Fitting a minibinder to a PTS sugar transporter subunit IIA

The starting design was a 94-residue minibinder that laid its third helix across the helices and loops of its target, the PTS sugar transporter subunit IIA of Bacillus safensis, with its first helix alongside.

Target sequence: MLNDLLTEQTIKLHQTADTWQEAITKAAQPLLDQNAIKPSYVEAMIQSVHQNGPYIVIAPQVAIPHARPEDGVNKLSMTLMSFKQPISFSKDGKKQVRLVIVLAAIDSMSHLKALKQLTMLLSEEKRTKQLMEAEDLASVQKLIDQFSQV

Starting binder: SSDEEEERRIPILKFLKAKLERAREMFDRAKKSDDEDRDELAEELEEDVRELQRLLKEFRPEFTSYKARVAASVARILLNELMDEIEEFRRKNR

Co-folded model of the target and the binder:
Amino acid sequence: MLNDLLTEQTIKLHQTADTWQEAITKAAQPLLDQNAIKPSYVEAMIQSVHQNGPYIVIAPQVAIPHARPEDGVNKLSMTLMSFKQPISFSKDGKKQVRLVIVLAAIDSMSHLKALKQLTMLLSEEKRTKQLMEAEDLASVQKLIDQFSQV
Amino acid sequence: SSDEEEERRIPILKFLKAKLERAREMFDRAKKSDDEDRDELAEELEEDVRELQRLLKEFRPEFTSYKARVAASVARILLNELMDEIEEFRRKNR
Repeated sequence: MLNDLLTEQTIKLHQTADTWQEAITKAAQPLLDQNAIKPSYVEAMIQSVHQNGPYIVIAPQVAIPHARPEDGVNKLSMTLMSFKQPISFSKDGKKQVRLVIVLAAIDSMSHLKALKQLTMLLSEEKRTKQLMEAEDLASVQKLIDQFSQV
Repeated sequence: SSDEEEERRIPILKFLKAKLERAREMFDRAKKSDDEDRDELAEELEEDVRELQRLLKEFRPEFTSYKARVAASVARILLNELMDEIEEFRRKNR
């Protein structure tokens, strides 16, 4: 599953952003380019953080922005974007993020499956750090391929 | 020892995950059903999911390992999403 969703076109490394809104917008851009999501999905992800706080920060340095299928998902899709510098997702500065994984699911089952796979991928602190710090696409793809064969 | 901590935290998270998955399955099935009981089922599921949210919130301070915190964060996301869907379903079918 993950190796089908995370490809050369959806993995972007060493990006920059000044704000968490910009980080989400940049991380979503490959999906917009593929018409996998509508612009309304990006807005929905941002509004969810405004309304609910940075609940999407699931581990140190890692966020999984997402919204509902009806907010504008055309197909199951995902991006992984790393940032050169930490970006604050909270007003108090305690939710710093360098790895943003946008998830767009078309229904509740595909959403659940994708989040379960991401949980397993991100549950090892060493692997998460390797993803965050990777400098080339091949290194990221290798980590994902090794995981996805389980 | 860490074995004792792991045993306590893992069963709680496994319990929450299993109940979440069951509640999701029951709700998705109810949405497709013509059964007259589906509105009552959705009400029961709302209460069940609310209790799971409360349990996760209560035990969250005890999840200190990296793995447990990731799992708890994802479980919270999934519970909140299911609750929102159940609440929306009930409003539309009143």

On helix 3, binder Y66 lay among target A59, P60 and S123. Binder V70, V74, I77 and L78 formed a nonpolar strip, beyond which E81 hydrogen-bonded to target H66 and H111, and binder E88 paired with target R68. From helix 1, binder E21 made a salt bridge to target K116.

All structures here, and all gains, losses and neutral effects, were computed estimates rather than measurements. Each candidate carried several binder replacements and was compared with the parent, the best design up to that point.

With K67→H + A71→Y + E81→T, recognition of the target was predicted to deteriorate. The short threonine rested against target S108 and gave up glutamate's hydrogen bonds to target H66 and H111, while binder E88 lost its salt bridge. Contacts at binder positions 67 and 71 hardly changed, so the missing polar bonds were a likely cause.

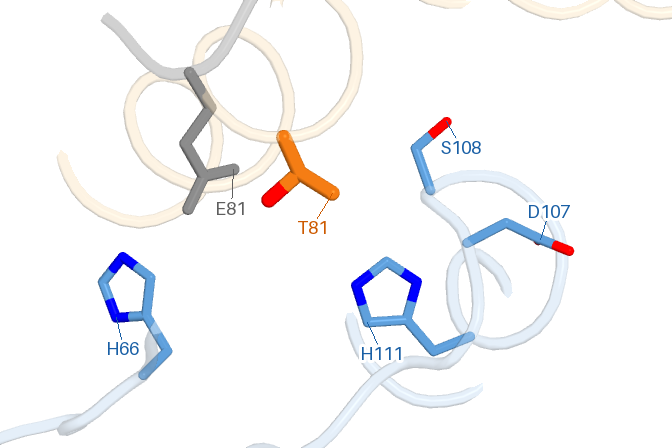
E81→T near target H66, S108 and H111, with the old side chain gray, the new one orange and target residues blue. In every panel, a dashed line is a polar contact in that particular model; the text goes by what most predictions agree on, which may be fewer bonds.

As a result of E21→N + V70→S, predicted affinity fell sharply. The binder could not be placed reliably, leaving no new contacts to inspect. Asparagine lacked the charge that had paired with target K116, and serine offered less nonpolar surface to target T119; either could have mattered.

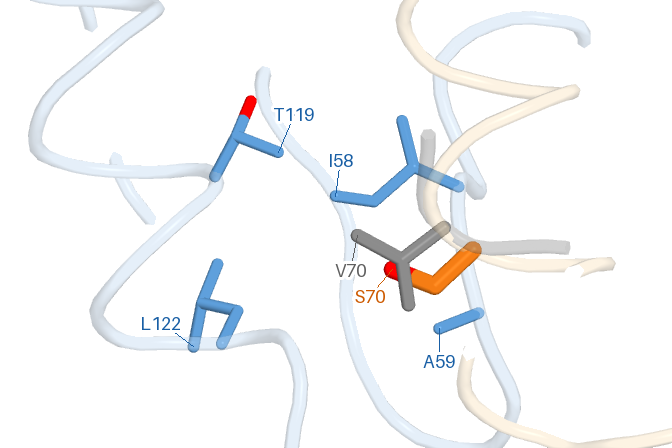
V70→S beside target I58, T119 and L122.

The candidate V70→H + L78→I + E88→I was classed as strongly affinity-reducing in the prediction. Its binding position was uncertain. Histidine may have been too polar or bulky beside target T119, isoleucine may have fitted target L112 and L115 less well than leucine, and binder position 88 no longer had a charge for target R68.

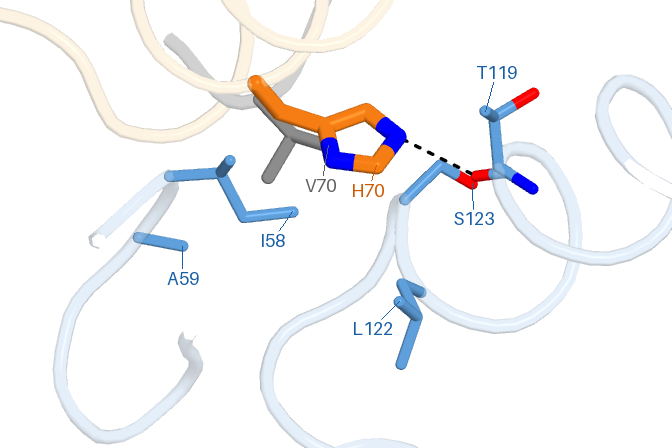
V70→H among target I58, T119, L122 and S123.

Under D28→L + I77→N + E88→L, recognition was expected to deteriorate badly, and no dependable complex emerged. Binder I77 had leaned on the rings of target Y55 and H66, a job for which polar asparagine was probably ill suited. The acid facing target R68 was also gone.

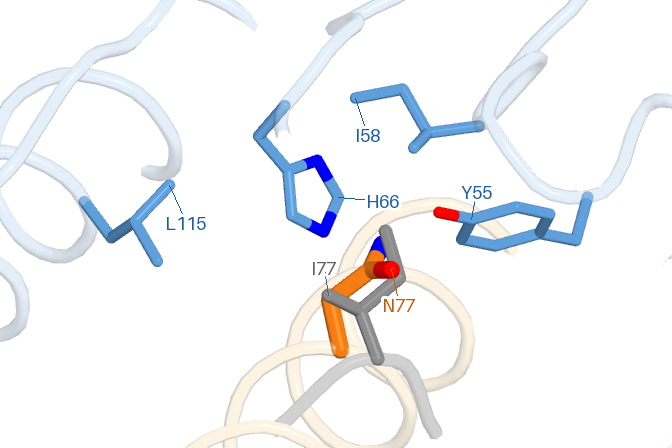
I77→N near target Y55, I58, H66 and L115.

Following Y66→F + I77→H + E81→H, computed affinity dropped steeply. With no trustworthy arrangement of the chains, only the old contacts offered clues. Phenylalanine lacked the hydroxyl for bonding to target T128, and the histidines replaced both a nonpolar contact and the acid that had engaged target H66 and H111.

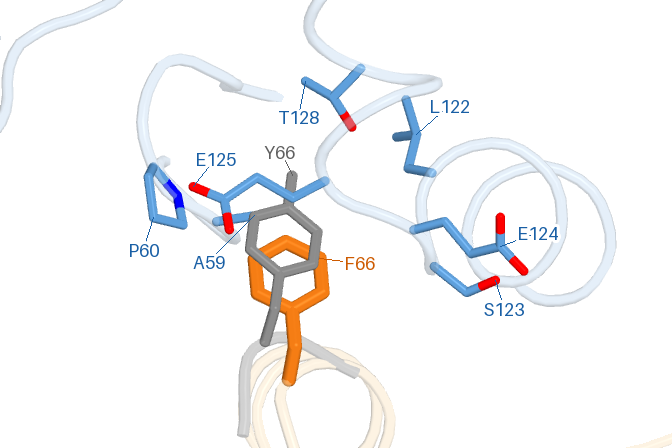
Y66→F beside target P60, S123 and T128.

The prediction classed Y66→W + E85→D as affinity-enhancing, and this candidate became the parent. Tryptophan kept most of tyrosine's packing and exchanged the hydrogen bond to target T128 for one to the backbone of target L122. Binder D85 formed a salt bridge with target R68, which the longer glutamate had only grazed, and binder R69 and V70 gained contact with target P60 and I58, respectively. The broader ring, the better-placed acid or both may have helped.

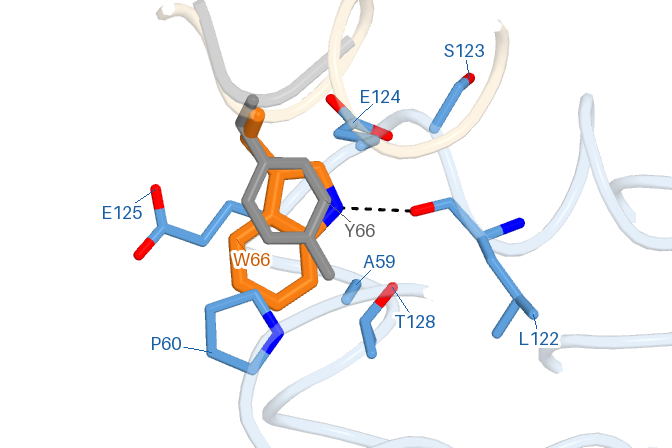
Y66→W among target A59, P60, L122 and T128.

With W66→Y + S73→N, recognition was predicted to continue about unaltered, so the parent stayed. Tyrosine recovered its bond to target T128, and asparagine bonded to the backbone of target I58 as serine had. The contacts recently gained by binder R69 and V70 disappeared, with no clear net cost.

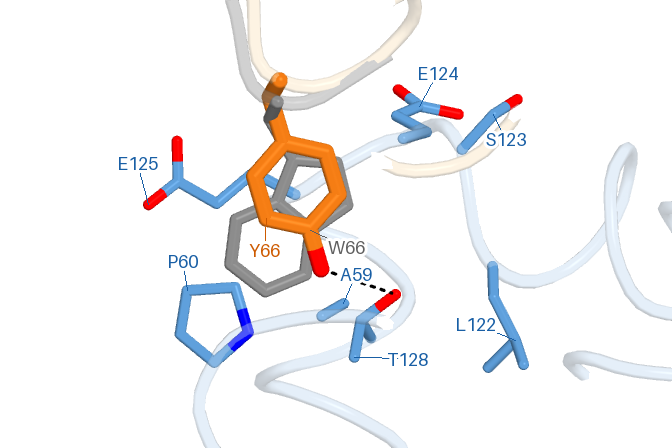
W66→Y near target P60, L122 and T128.

As a result of E25→D + D28→G + V74→P, modelled affinity decreased. Proline met target T119 more closely than valine had, but neighboring binder S73 lost its bond to target I58, perhaps because proline distorted the helix. Glycine gave up a hydrogen bond to target S108, and the salt bridge to target K116 also vanished.

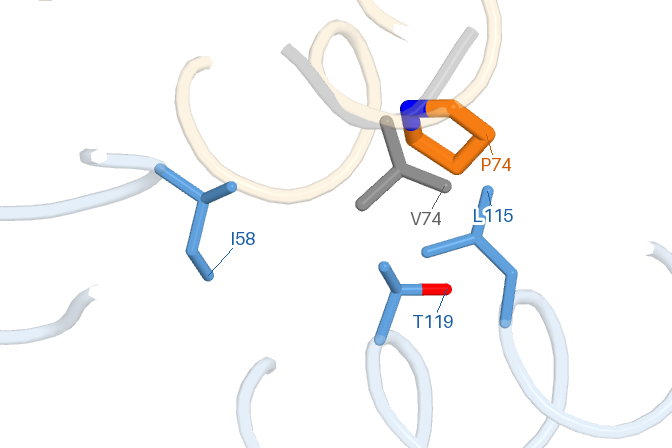
V74→P beside target I58, L115 and T119.

The combination K17→M + R24→Q + V70→L was computed to be affinity-enhancing and was carried forward. Methionine lay against target K116, where lysine had put like charges close together. Glutamine kept arginine's contact with target S108 and added target M109 and L112. Leucine retained valine's contacts with target I58, T119 and L122 and also reached S123. Less repulsion and broader packing plausibly shared the credit.

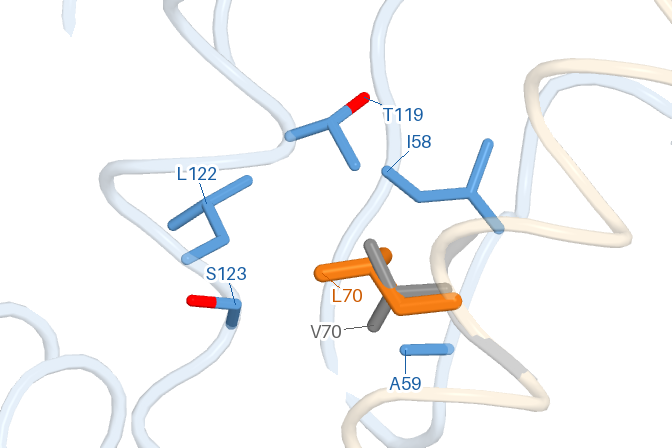
V70→L among target I58, T119, L122 and S123.

Once K67→V + L78→K + E88→Q was made, predicted recognition deteriorated greatly. Lysine still touched target L112 and L115, but brought a charge to a nonpolar patch, probably at a price. It hydrogen-bonded to target H111, while binder E81 lost its own bond there. Neutral Q88 on the binder let go of target R68.

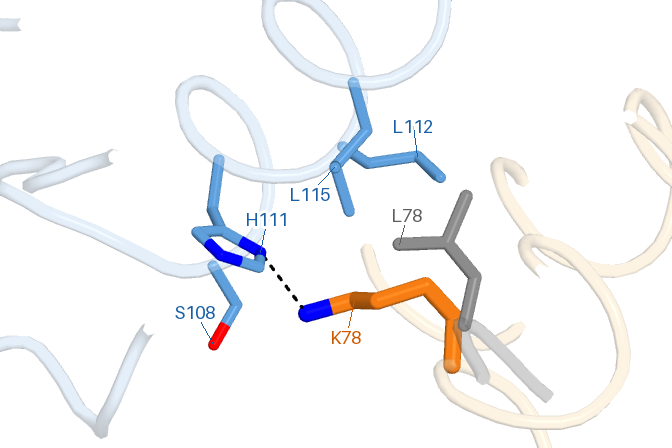
L78→K near target H111, L112 and L115.

After R69→E + L70→S + S73→W, expected affinity fell a long way, and the binder found no convincing placement. Serine presumably left leucine's space by target I58 and L122 unfilled, while tryptophan may have crowded the spot where a small side chain had bonded to the target backbone.

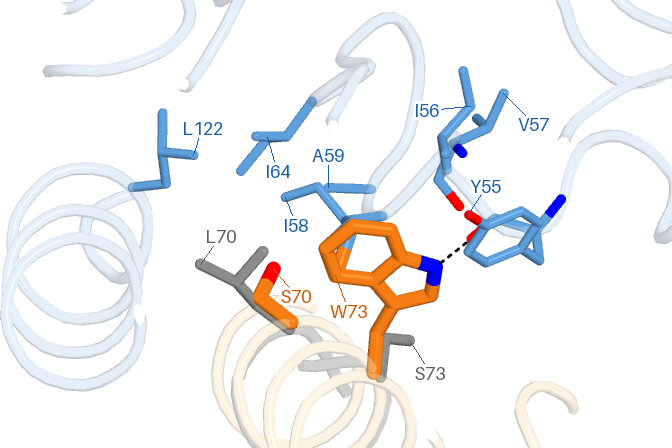
L70→S + S73→W beside target Y55, I58 and L122.

The candidate R9→L + F15→Y + S73→N was classed as enhancing predicted affinity and became the parent. The contacts did not explain why. Binder positions 9 and 15 had no lasting contact with the target before or after, and asparagine engaged target I58 just as serine had.

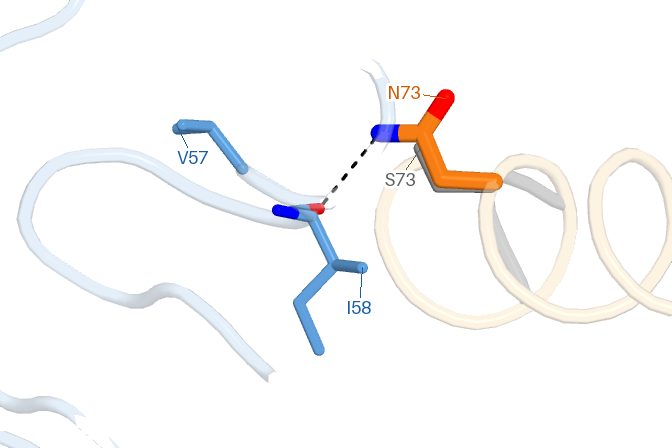
S73→N next to target V57 and I58.

With D28→K + N73→S + E81→D, recognition was predicted to deteriorate severely. Binder S73 and D81 preserved the hydrogen bonds at their positions, but helix 1 lost contacts: binder M17 left target K116, and binder Q24 left target S108 and M109. The new lysine or the shorter acid may have shifted the binder's seating.

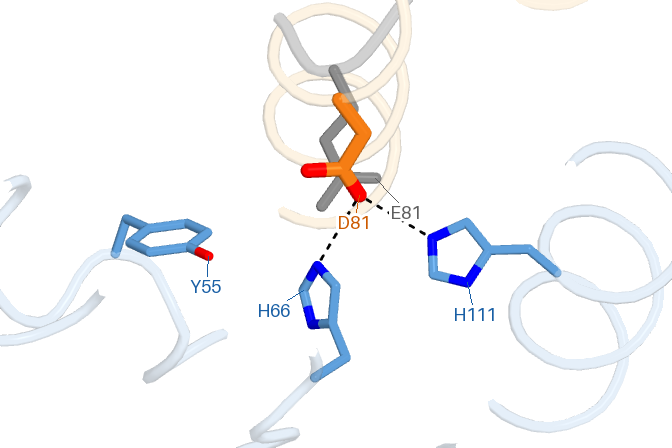
E81→D near target Y55, H66 and H111.

As a result of A18→D + K67→L + E88→R, computed affinity roughly held, and the parent was kept. Leucine touched target S123 as lysine had. Arginine put a like charge beside target R68, but binder D84 picked up a salt bridge to that residue, possibly offsetting the one lost.

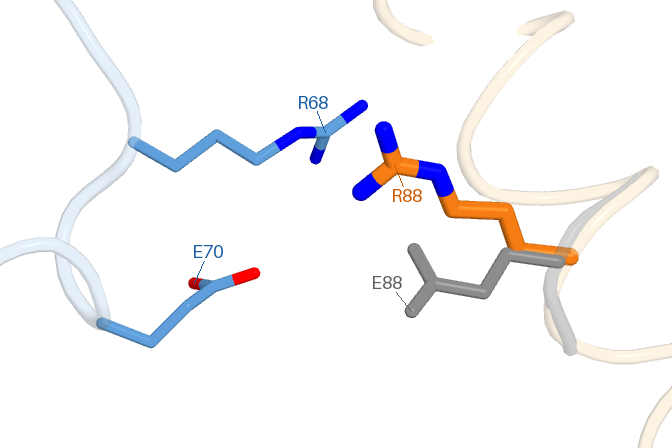
E88→R beside target R68 and E70.

The prediction classed M17→F + E21→D + D84→P as strongly affinity-reducing. Phenylalanine still met target K116, and aspartate kept the salt bridge but lost glutamate's packing against target L112 and K116. Binder E88 parted from target R68, perhaps because the nearby proline disturbed helix 3.

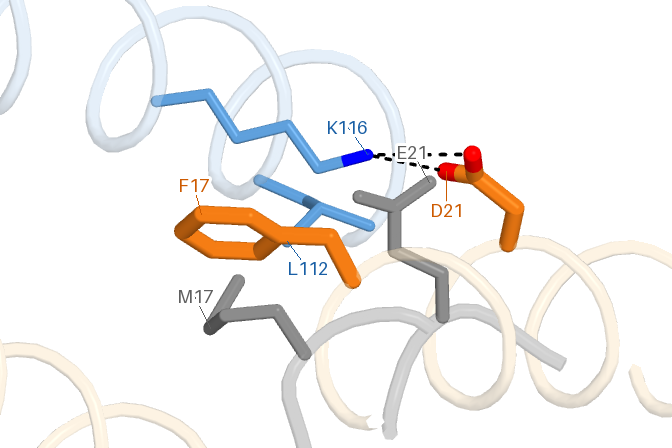
E21→D + M17→F near target L112 and K116.

The best design overall carried R9→L + F15→Y + K17→M + R24→Q + Y66→W + V70→L + S73→N + E85→D. It was predicted to bind far better than the start, with a confidently modelled interface.

Final binder: SSDEEEERLIPILKYLMAKLERAQEMFDRAKKSDDEDRDELAEELEEDVRELQRLLKEFRPEFTSWKARLAANVARILLNELMDDIEEFRRKNR

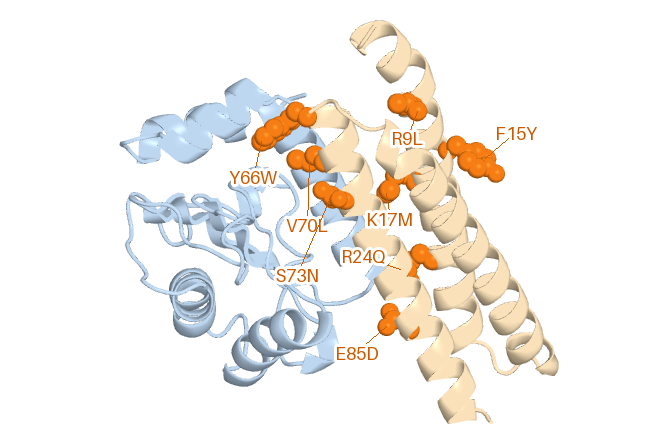
The final complex, with the target pale blue, the binder pale orange and side chains that differ from the start as orange spheres.

Because replacements always came in groups, preferences at single positions remained inferences. Along binder helix 3, the predictions favored a large aromatic able to hydrogen-bond at 66, and serine or asparagine at 73 for the backbone of target I58. They favored nonpolar side chains at binder 70, 74, 77 and 78, covering target Y55, I58, L112, L115 and L122. Further along, they favored glutamate at binder 81 for target H66 and H111, and acids around binder 85 and 88 for target R68. On helix 1, binder M17 and E21 suited target K116, and binder Q24 spanned target S108, M109 and L112.

The predictions went against candidates with polar or charged residues at binder 70, 77 or 78, a bulky ring at 73, a substitute for glutamate at 21 or 81, or proline within helix 3.